Client: What is the target, and where does the nanobody sit on it?

Consultant: It is a protein from Alphaproteobacteria annotated as dihydrodipicolinate reductase, possibly one domain of it. The site spans strands and loops bearing aromatic, aliphatic and charged side chains. All structures and outcomes here are model predictions, so experiments might show something different.

Client: Here is the target sequence: MRAILALVLSLALGNPAFAEGFAQITERDRFVSLIEGRDLTRFGITLNVTPDGRIKGRAFGRDVTGAWRWNGGYFCRDLYWGQMDLGPNCQAVRVQGSTLRFISDQGQGQFADLQLR

And the starting nanobody: EVQLVESGGGVVQPGGSLRLSCAASGFLSDKDGLYWYRQAAGIERELIASIFGEDITLYVKSVKGRFTISRDNSENTMYLQMNSLRAEDTGLYYCAKSKFPVDDEDQPGDTDNFYWGQGTLVTVSS

Predicted complex (target, then binder):
């Protein structure tokens, strides 16, 4: 019996495929446990996402303000960058270590990685 | 002193596409903020797209999903791909670059601290 054939048969019988690294967060309390008391940071960006549904910070020399709610397993937010309305979006949130990945359009869009600090 | 030169403007029918280019006279780096603004007649200049670092992009709601900003540091050029153009997209399009590194949280991000191009005209009419 070839080892390759046995591996293929296991996958065909529903062996879970690992998306190495990032696990999706579907529960509000899990998300809050990660962000509470910390900033989310990336090159040129510092954001504070608070348990009470607010977003504040700075990005690339301008103030960020906004609001969020957890809806149907997604982080749904409104954001302003300075006076620019970035529009509402509901995002899938995934975690790996101290990295949160926010994937736009309920996981169908582009993503951004932010570090918990 | 950095000079920015836009090109690629023109006349196009609604639903059409254009690609704008902005060539910089100096080297572009990942610490530069790069921007596209547009100005319709009688209206103040509007920020419509920005790119920071390699791929951090921000768009105003009216263009999100239709326009794509990009950069090519090896060519010292940024681009704006404009799809599904509408009559209200008509205007003078300006590229801009920050004078200061954008990863400094205390640096000003206002337009007085940008280098500006001269603009390229985009006309969307049937």
């Amino acid at each position: 019996m070839r080892a390759i054939l046995a591996l293929v048969l296991s996958l065909a019988l529903g062996n879970p495929a690992f998306a190495e690294g990032f696990a999706q967060i579907t529960e509000r309390d899990r998300f809050v446990s990660l962000i509470e008391g910390r900033d989310l940071t990336r090159f040129g960006i510092t954001l504070n996402v608070t348990p009470d549904g607010r977003i504040k910070g700075r990005a690339f020399g301008r103030d960020v303000t906004g609001a969020w709610r957890w809806n149907g397993g997604y982080f749904c937010r409104d954001l302003y960058w300075g006076q620019m309305d970035l529009g509402p979006n509901c995002q899938a949130v995934r975690v790996q270590g101290s990295t949160l990945r926010f994937i736009s359009d309920q996981g169908q869009g582009q993503f951004a990685d932010l570090q918990l600090r | 002193e950095v000079q920015l030169v836009e090109s690629g403007g023109g006349v196009v029918q609604p639903g059409g596409s254009l690609r704008l280019s902005c060539a910089a006279s100096g080297f572009l780096s990942d610490k530069d903020g790069l921007y596209w603004y547009r100005q319709a007649a009688g209206i103040e200049r509007e920020l419509i797209a920005s790119i920071f670092g390699e791929d951090i992009t921000l768009y105003v709601k009216s263009v999100k999903g239709r326009f794509t900003i990009s950069r090519d540091n090896s060519e010292n050029t940024m681009y704006l791909q404009m799809n599904s153009l509408r009559a209200e997209d008509t205007g003078l399009y300006y590229c801009a670059k920050s004078k200061f590194p954008v990863d400094d949280e205390d640096q000003p991000g206002d337009t007085d601290n940008f280098y500006w191009g001269q603009g390229t005209l985009v006309t969307v009419s049937s």

Consultant: Numbering is sequential along each chain, with no antibody scheme. Each variant is compared with its parent, the best design so far.

Client: I'll begin with G53A plus D55E in CDR2. Gly53 grazes the target's Phe43, and Asp55 its Arg42.

Consultant: Predicted binding is essentially unchanged, so the parent stays. Ala53 rests against target Phe43, while Glu55 has no lasting contact. The added methyl contact may be worth little, or the mutations may offset each other.

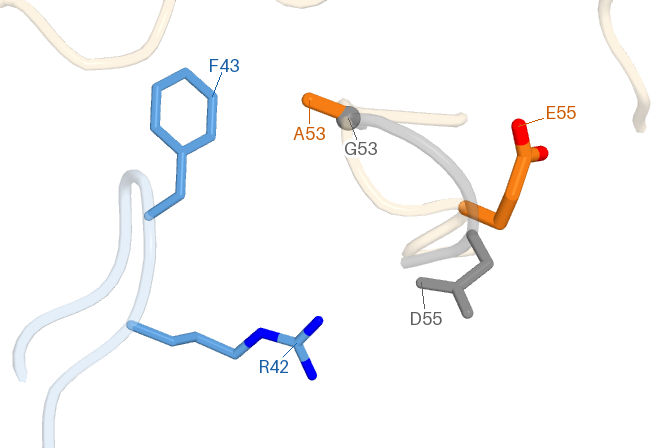
G53A and D55E by target Arg42 and Phe43, with old side chains gray, new ones orange and target residues blue. Here and below, any dashes link polar atoms that lie close in one sampled model; the description keeps to bonds found in a majority of the models.

Client: What about D55G alone, removing the side chain that brushes target Arg42?

Consultant: The predicted effect is neutral, and the parent remains. Gly55 makes no persistent contact, and the aspartate seems to contribute little.

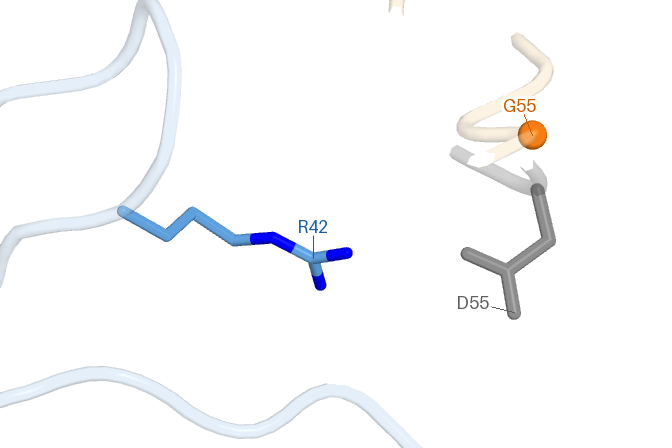
D55G beside target Arg42.

Client: In CDR3, Asp103 lies against target Phe43. What does D103P do?

Consultant: Predicted binding is weaker, so it is dropped. The variant cannot be placed reliably on the target. Proline restricts the backbone and may distort the loop.

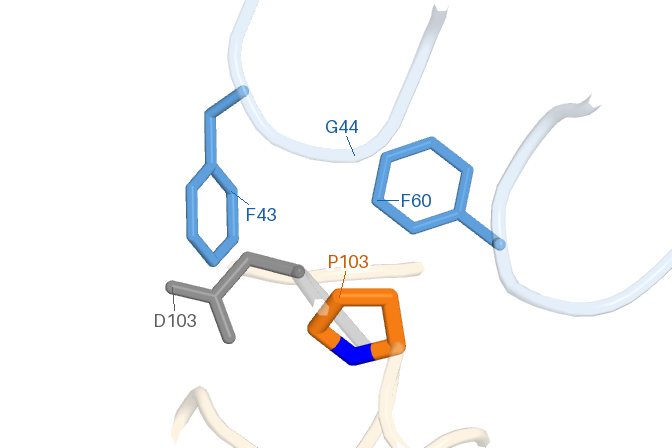
D103P with target Phe43, Gly44 and Phe60.

Client: And K31F with Q107T? Lys31 in CDR1 skims target Phe43, and Gln107 in CDR3 skims target Arg58.

Consultant: Predicted binding is greatly reduced, and neither is kept. No dependable binding arrangement emerges. Such faint original contacts don't explain the loss, and either mutation could be responsible.

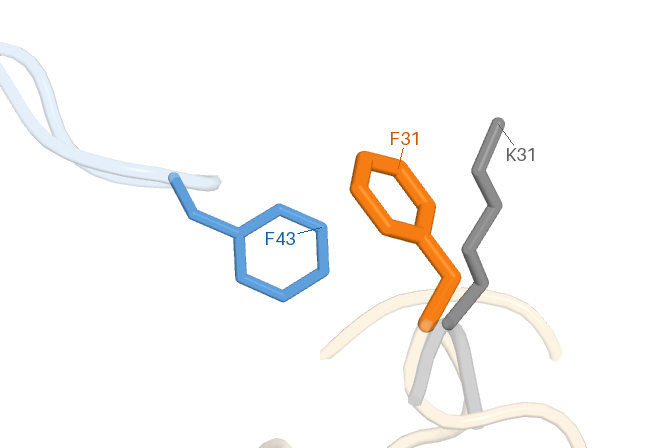
K31F near target Phe43, with the variant overlaid on the parent's pose.

Client: Leu58 in CDR2 sits against the target's Trp81 and Leu86. How does L58F fare?

Consultant: Predicted binding is stronger, and this becomes the parent. Phe58 keeps both contacts and also reaches target Phe60, while binder Lys61 gains a backbone-to-backbone hydrogen bond with target Asp85. The ring probably fills this hydrophobic patch more completely than leucine does.

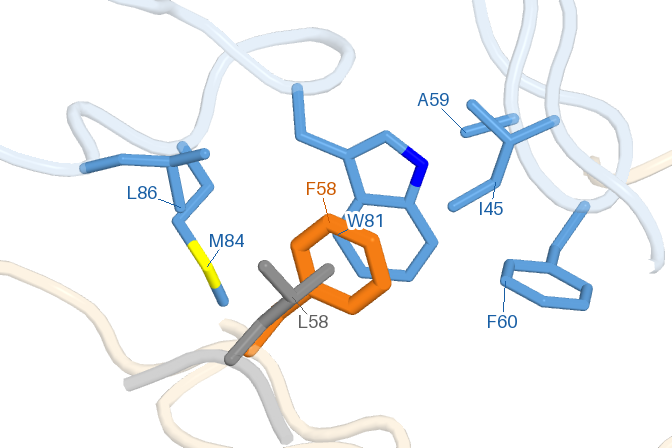
L58F among target Phe60, Trp81, Met84 and Leu86.

Client: Next is I56L with V102L. Ile56 in CDR2 contacts target Arg42 and Phe60, and Val102 in CDR3 also meets Phe60.

Consultant: The predicted effect is strongly negative, so the parent stands. The variant's placement is too uncertain to assign contacts. Both mutations preserve hydrophobic character, so side-chain shape may matter around target Phe60, though this variant cannot separate their effects.

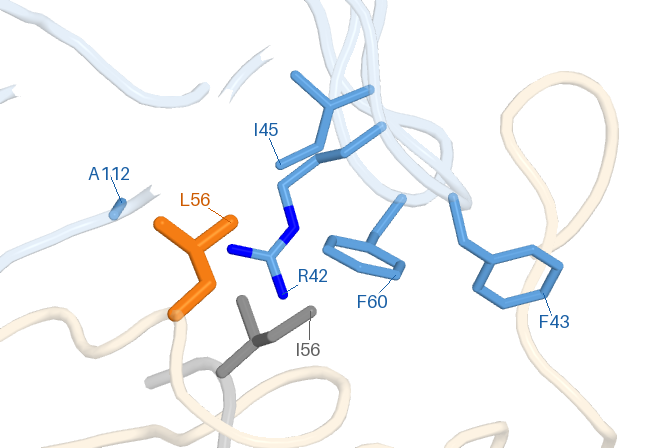
I56L with target Arg42, Phe43, Ile45 and Phe60.

Client: Phe52 in CDR2 leans on the target's Phe60 and Trp81. What happens with F52M?

Consultant: Predicted binding is much weaker, and Phe52 stays. There is no trustworthy model of this complex. A flexible methionine is probably a poor substitute for a flat, rigid ring against two aromatic partners.

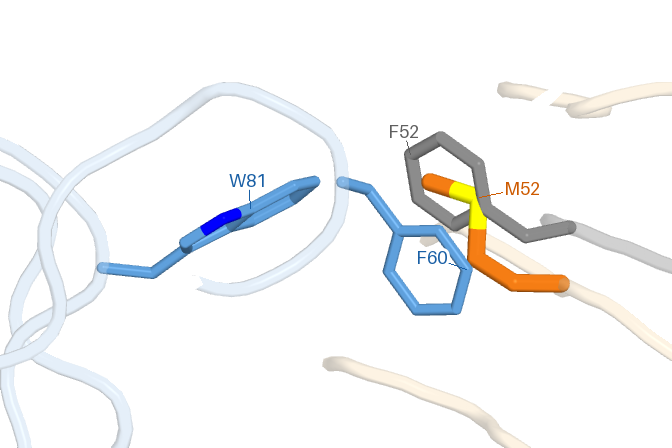
F52M beside target Phe60 and Trp81.

Client: What of P108E with T111E? Neither original CDR3 residue has a steady hold on the target.

Consultant: Predicted binding is much stronger, and both carry forward. Glu108 just brushes target Gly61, and Glu111 has no stable partner, so direct contacts don't explain the gain. Negative charge may suit the site's arginines, or losing proline may relax the loop, but neither mutation can take the credit alone.

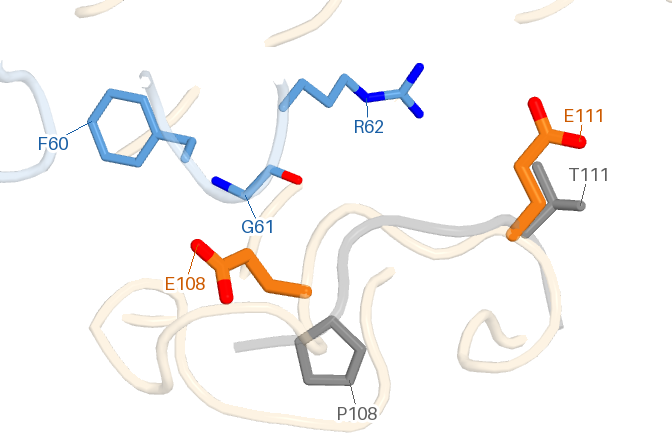
P108E and T111E near target Phe60, Gly61 and Arg62, with the earlier binder overlaid on the new pose.

Client: How does I56L do by itself? In this parent, Ile56 still touches target Arg42 and Phe60.

Consultant: On its own it reduces predicted binding, so it is set aside. Leu56 keeps Phe60 but loses Arg42. Elsewhere, binder Glu105 gains a backbone hydrogen bond to target Arg58, and binder Glu111 a salt bridge with target Arg62, yet these apparently don't compensate. Leucine branches one carbon farther from the backbone than isoleucine, which may fit this spot less well.

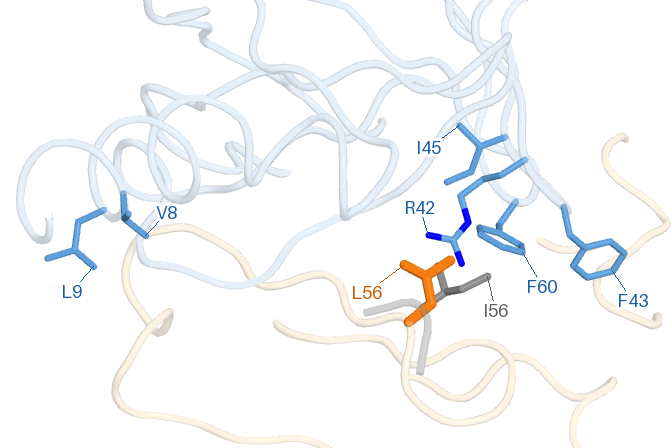
I56L among target Arg42, Phe43, Ile45 and Phe60.

Client: Ser50 in CDR2 is tucked against target Trp81. What does S50I give?

Consultant: It gives a large negative predicted effect, and the serine is retained. The nanobody's position becomes uncertain. There is probably too little room beside the tryptophan for a bulky, branched side chain, even a hydrophobic one.

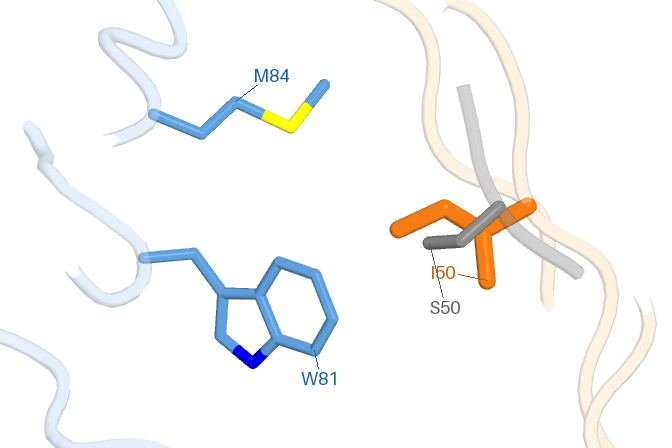
S50I next to target Trp81 and Met84.

Client: Binder Phe58 now contacts the target's Ala59, Phe60, Trp81 and Leu86. What if F58L restores the leucine?

Consultant: With leucine back, predicted binding is weaker, so Phe58 remains. Leu58 holds on to Trp81 and Leu86 but misses Ala59 and Phe60. This agrees with the earlier swap and suggests that the ring's longer reach still matters with the altered CDR3.

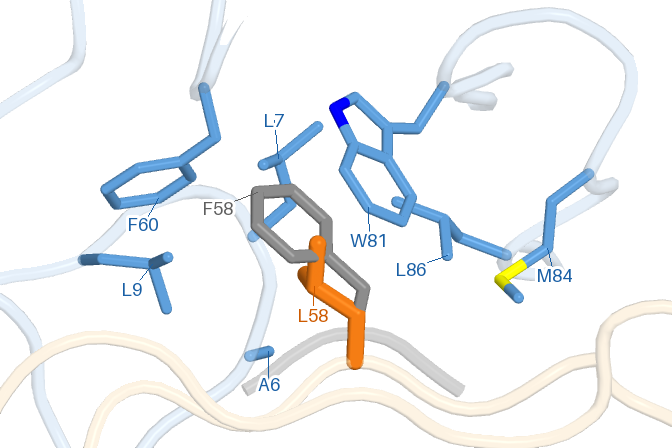
F58L with target Phe60, Trp81, Met84 and Leu86.

Client: Consider I56V with F114D. Ile56 rests on target Arg42 and Phe60, while Phe114 in CDR3 only grazes target Arg62.

Consultant: Predicted binding is reduced, and the parent is kept. The nanobody shifts, with Val56 meeting target Ile4 and Phe60 and Asp114 finding no lasting partner. Binder Asp103 loses its contact with target Phe43, and binder Gly109 its backbone hydrogen bond to target Arg62. The smaller valine or the loss of the ring at 114 could each underlie that movement.

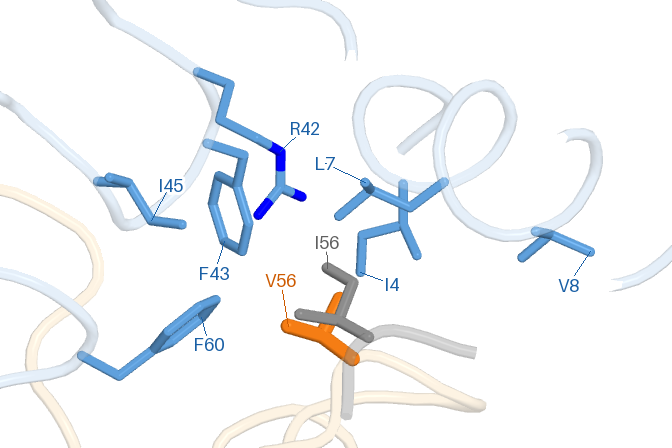
I56V near target Ile4, Arg42, Phe43 and Phe60.

Client: And I56Y, putting a ring where the isoleucine meets target Arg42 and Phe60?

Consultant: Here predicted binding is far weaker, so Ile56 stays. Tyr56 touches the same two residues, so the contacts alone don't account for it. Its bulk or its polar hydroxyl may be hard to accommodate.

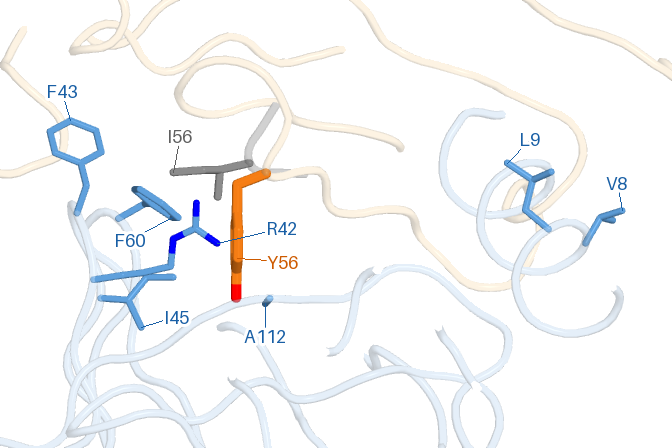
I56Y with target Arg42, Phe43, Ile45 and Phe60.

Client: Tyr35 in CDR1 makes only light contact with target Arg62 and Trp81. How does Y35I turn out?

Consultant: The predicted effect is sharply negative, and the mutation is discarded. The modelled complex is too doubtful to read contacts from. The loss is more than those light touches would suggest, so the tyrosine may support neighboring binder residues that form the binding surface.

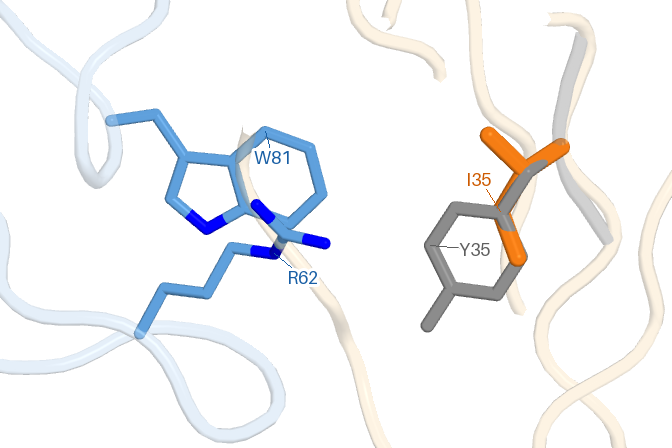
Y35I by target Arg62 and Trp81, with the variant overlaid on the parent's pose.

Client: What about Y59V plus V102M? Tyr59 in CDR2 skims target Met84, Asp85 and Leu86, and Val102 lies against target Phe60.

Consultant: Predicted binding is improved, making this the new parent. Val59 keeps the same faint contacts, while Met102 engages target Phe43 as well as Phe60. A long, flexible side chain bridging both rings is a plausible reason, although no variant separates V102M from Y59V.

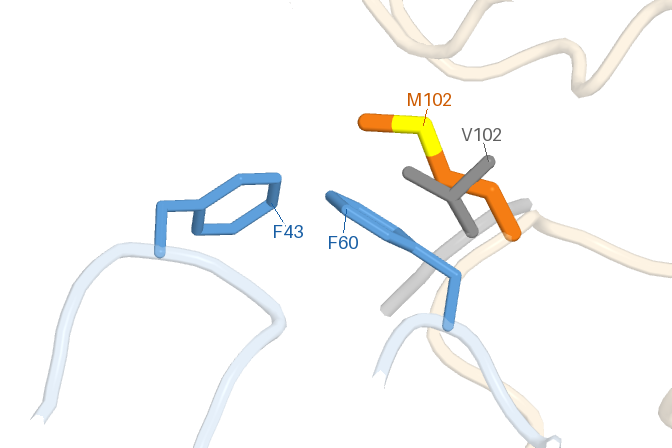
V102M beside target Phe43 and Phe60.

Client: Then there is I56F with E108P. Ile56 contacts target Arg42 and Phe60, and in this parent Glu108 also rests on Phe60.

Consultant: Together they weaken predicted binding, so neither is adopted. Phe56 keeps both partners and adds target Ile45, but Pro108 gives up Phe60 and merely brushes target Gly61. Binder Phe58 loses target Ala59, and binder Lys64 no longer sits near the like-charged target Arg77. Crowding at 56 or a stiffer CDR3 may outweigh the added contact and any relief from repulsion.

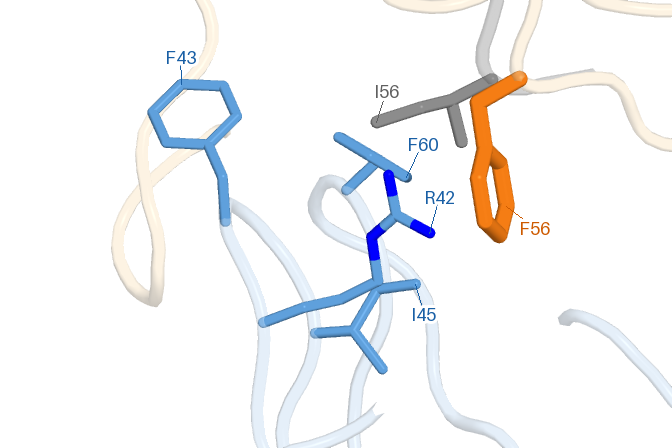
I56F among target Arg42, Phe43, Ile45 and Phe60.

Client: Which design comes out best overall?

Consultant: It is the one carrying L58F, Y59V, V102M, P108E and T111E, with predicted binding much stronger than the starting nanobody's. Its sequence is: EVQLVESGGGVVQPGGSLRLSCAASGFLSDKDGLYWYRQAAGIERELIASIFGEDITFVVKSVKGRFTISRDNSENTMYLQMNSLRAEDTGLYYCAKSKFPMDDEDQEGDEDNFYWGQGTLVTVSS

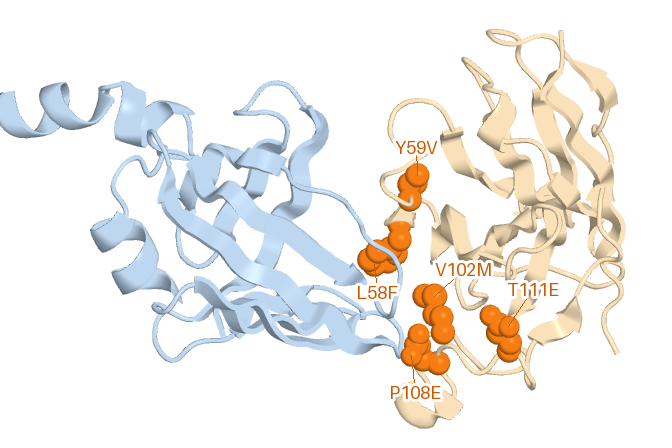
The whole final complex, with the target pale blue, the binder pale orange and the side chains that differ from the start as orange spheres.

Client: So what does this target want from a binder?

Consultant: The predictions favor a closely fitted hydrophobic surface over the target's Phe43, Phe60 and Trp81. In the confidently modelled final interface, CDR2 supplies much of it, with aromatic rings at 52 and 58 that each touch Phe60 and Trp81, a small serine at 50, and isoleucine at 56. The binder's framework residues Leu47 and Val60 cover target Met84.

In CDR3, the predictions favor methionine at 102, seen only alongside Val59, and glutamates at 108 and 111, introduced as a pair. Binder Glu105 forms a salt bridge with target Arg58, and binder Lys61 one with target Asp85, though no variant mutates either.

They disfavor bulk at 50, losing the rings at 35, 52 or 58, proline at 103, and K31F combined with Q107T. Every variant that replaces Ile56 has weaker predicted binding, even when it gains contacts, so the shape of each side chain appears to matter as much as its hydrophobic character.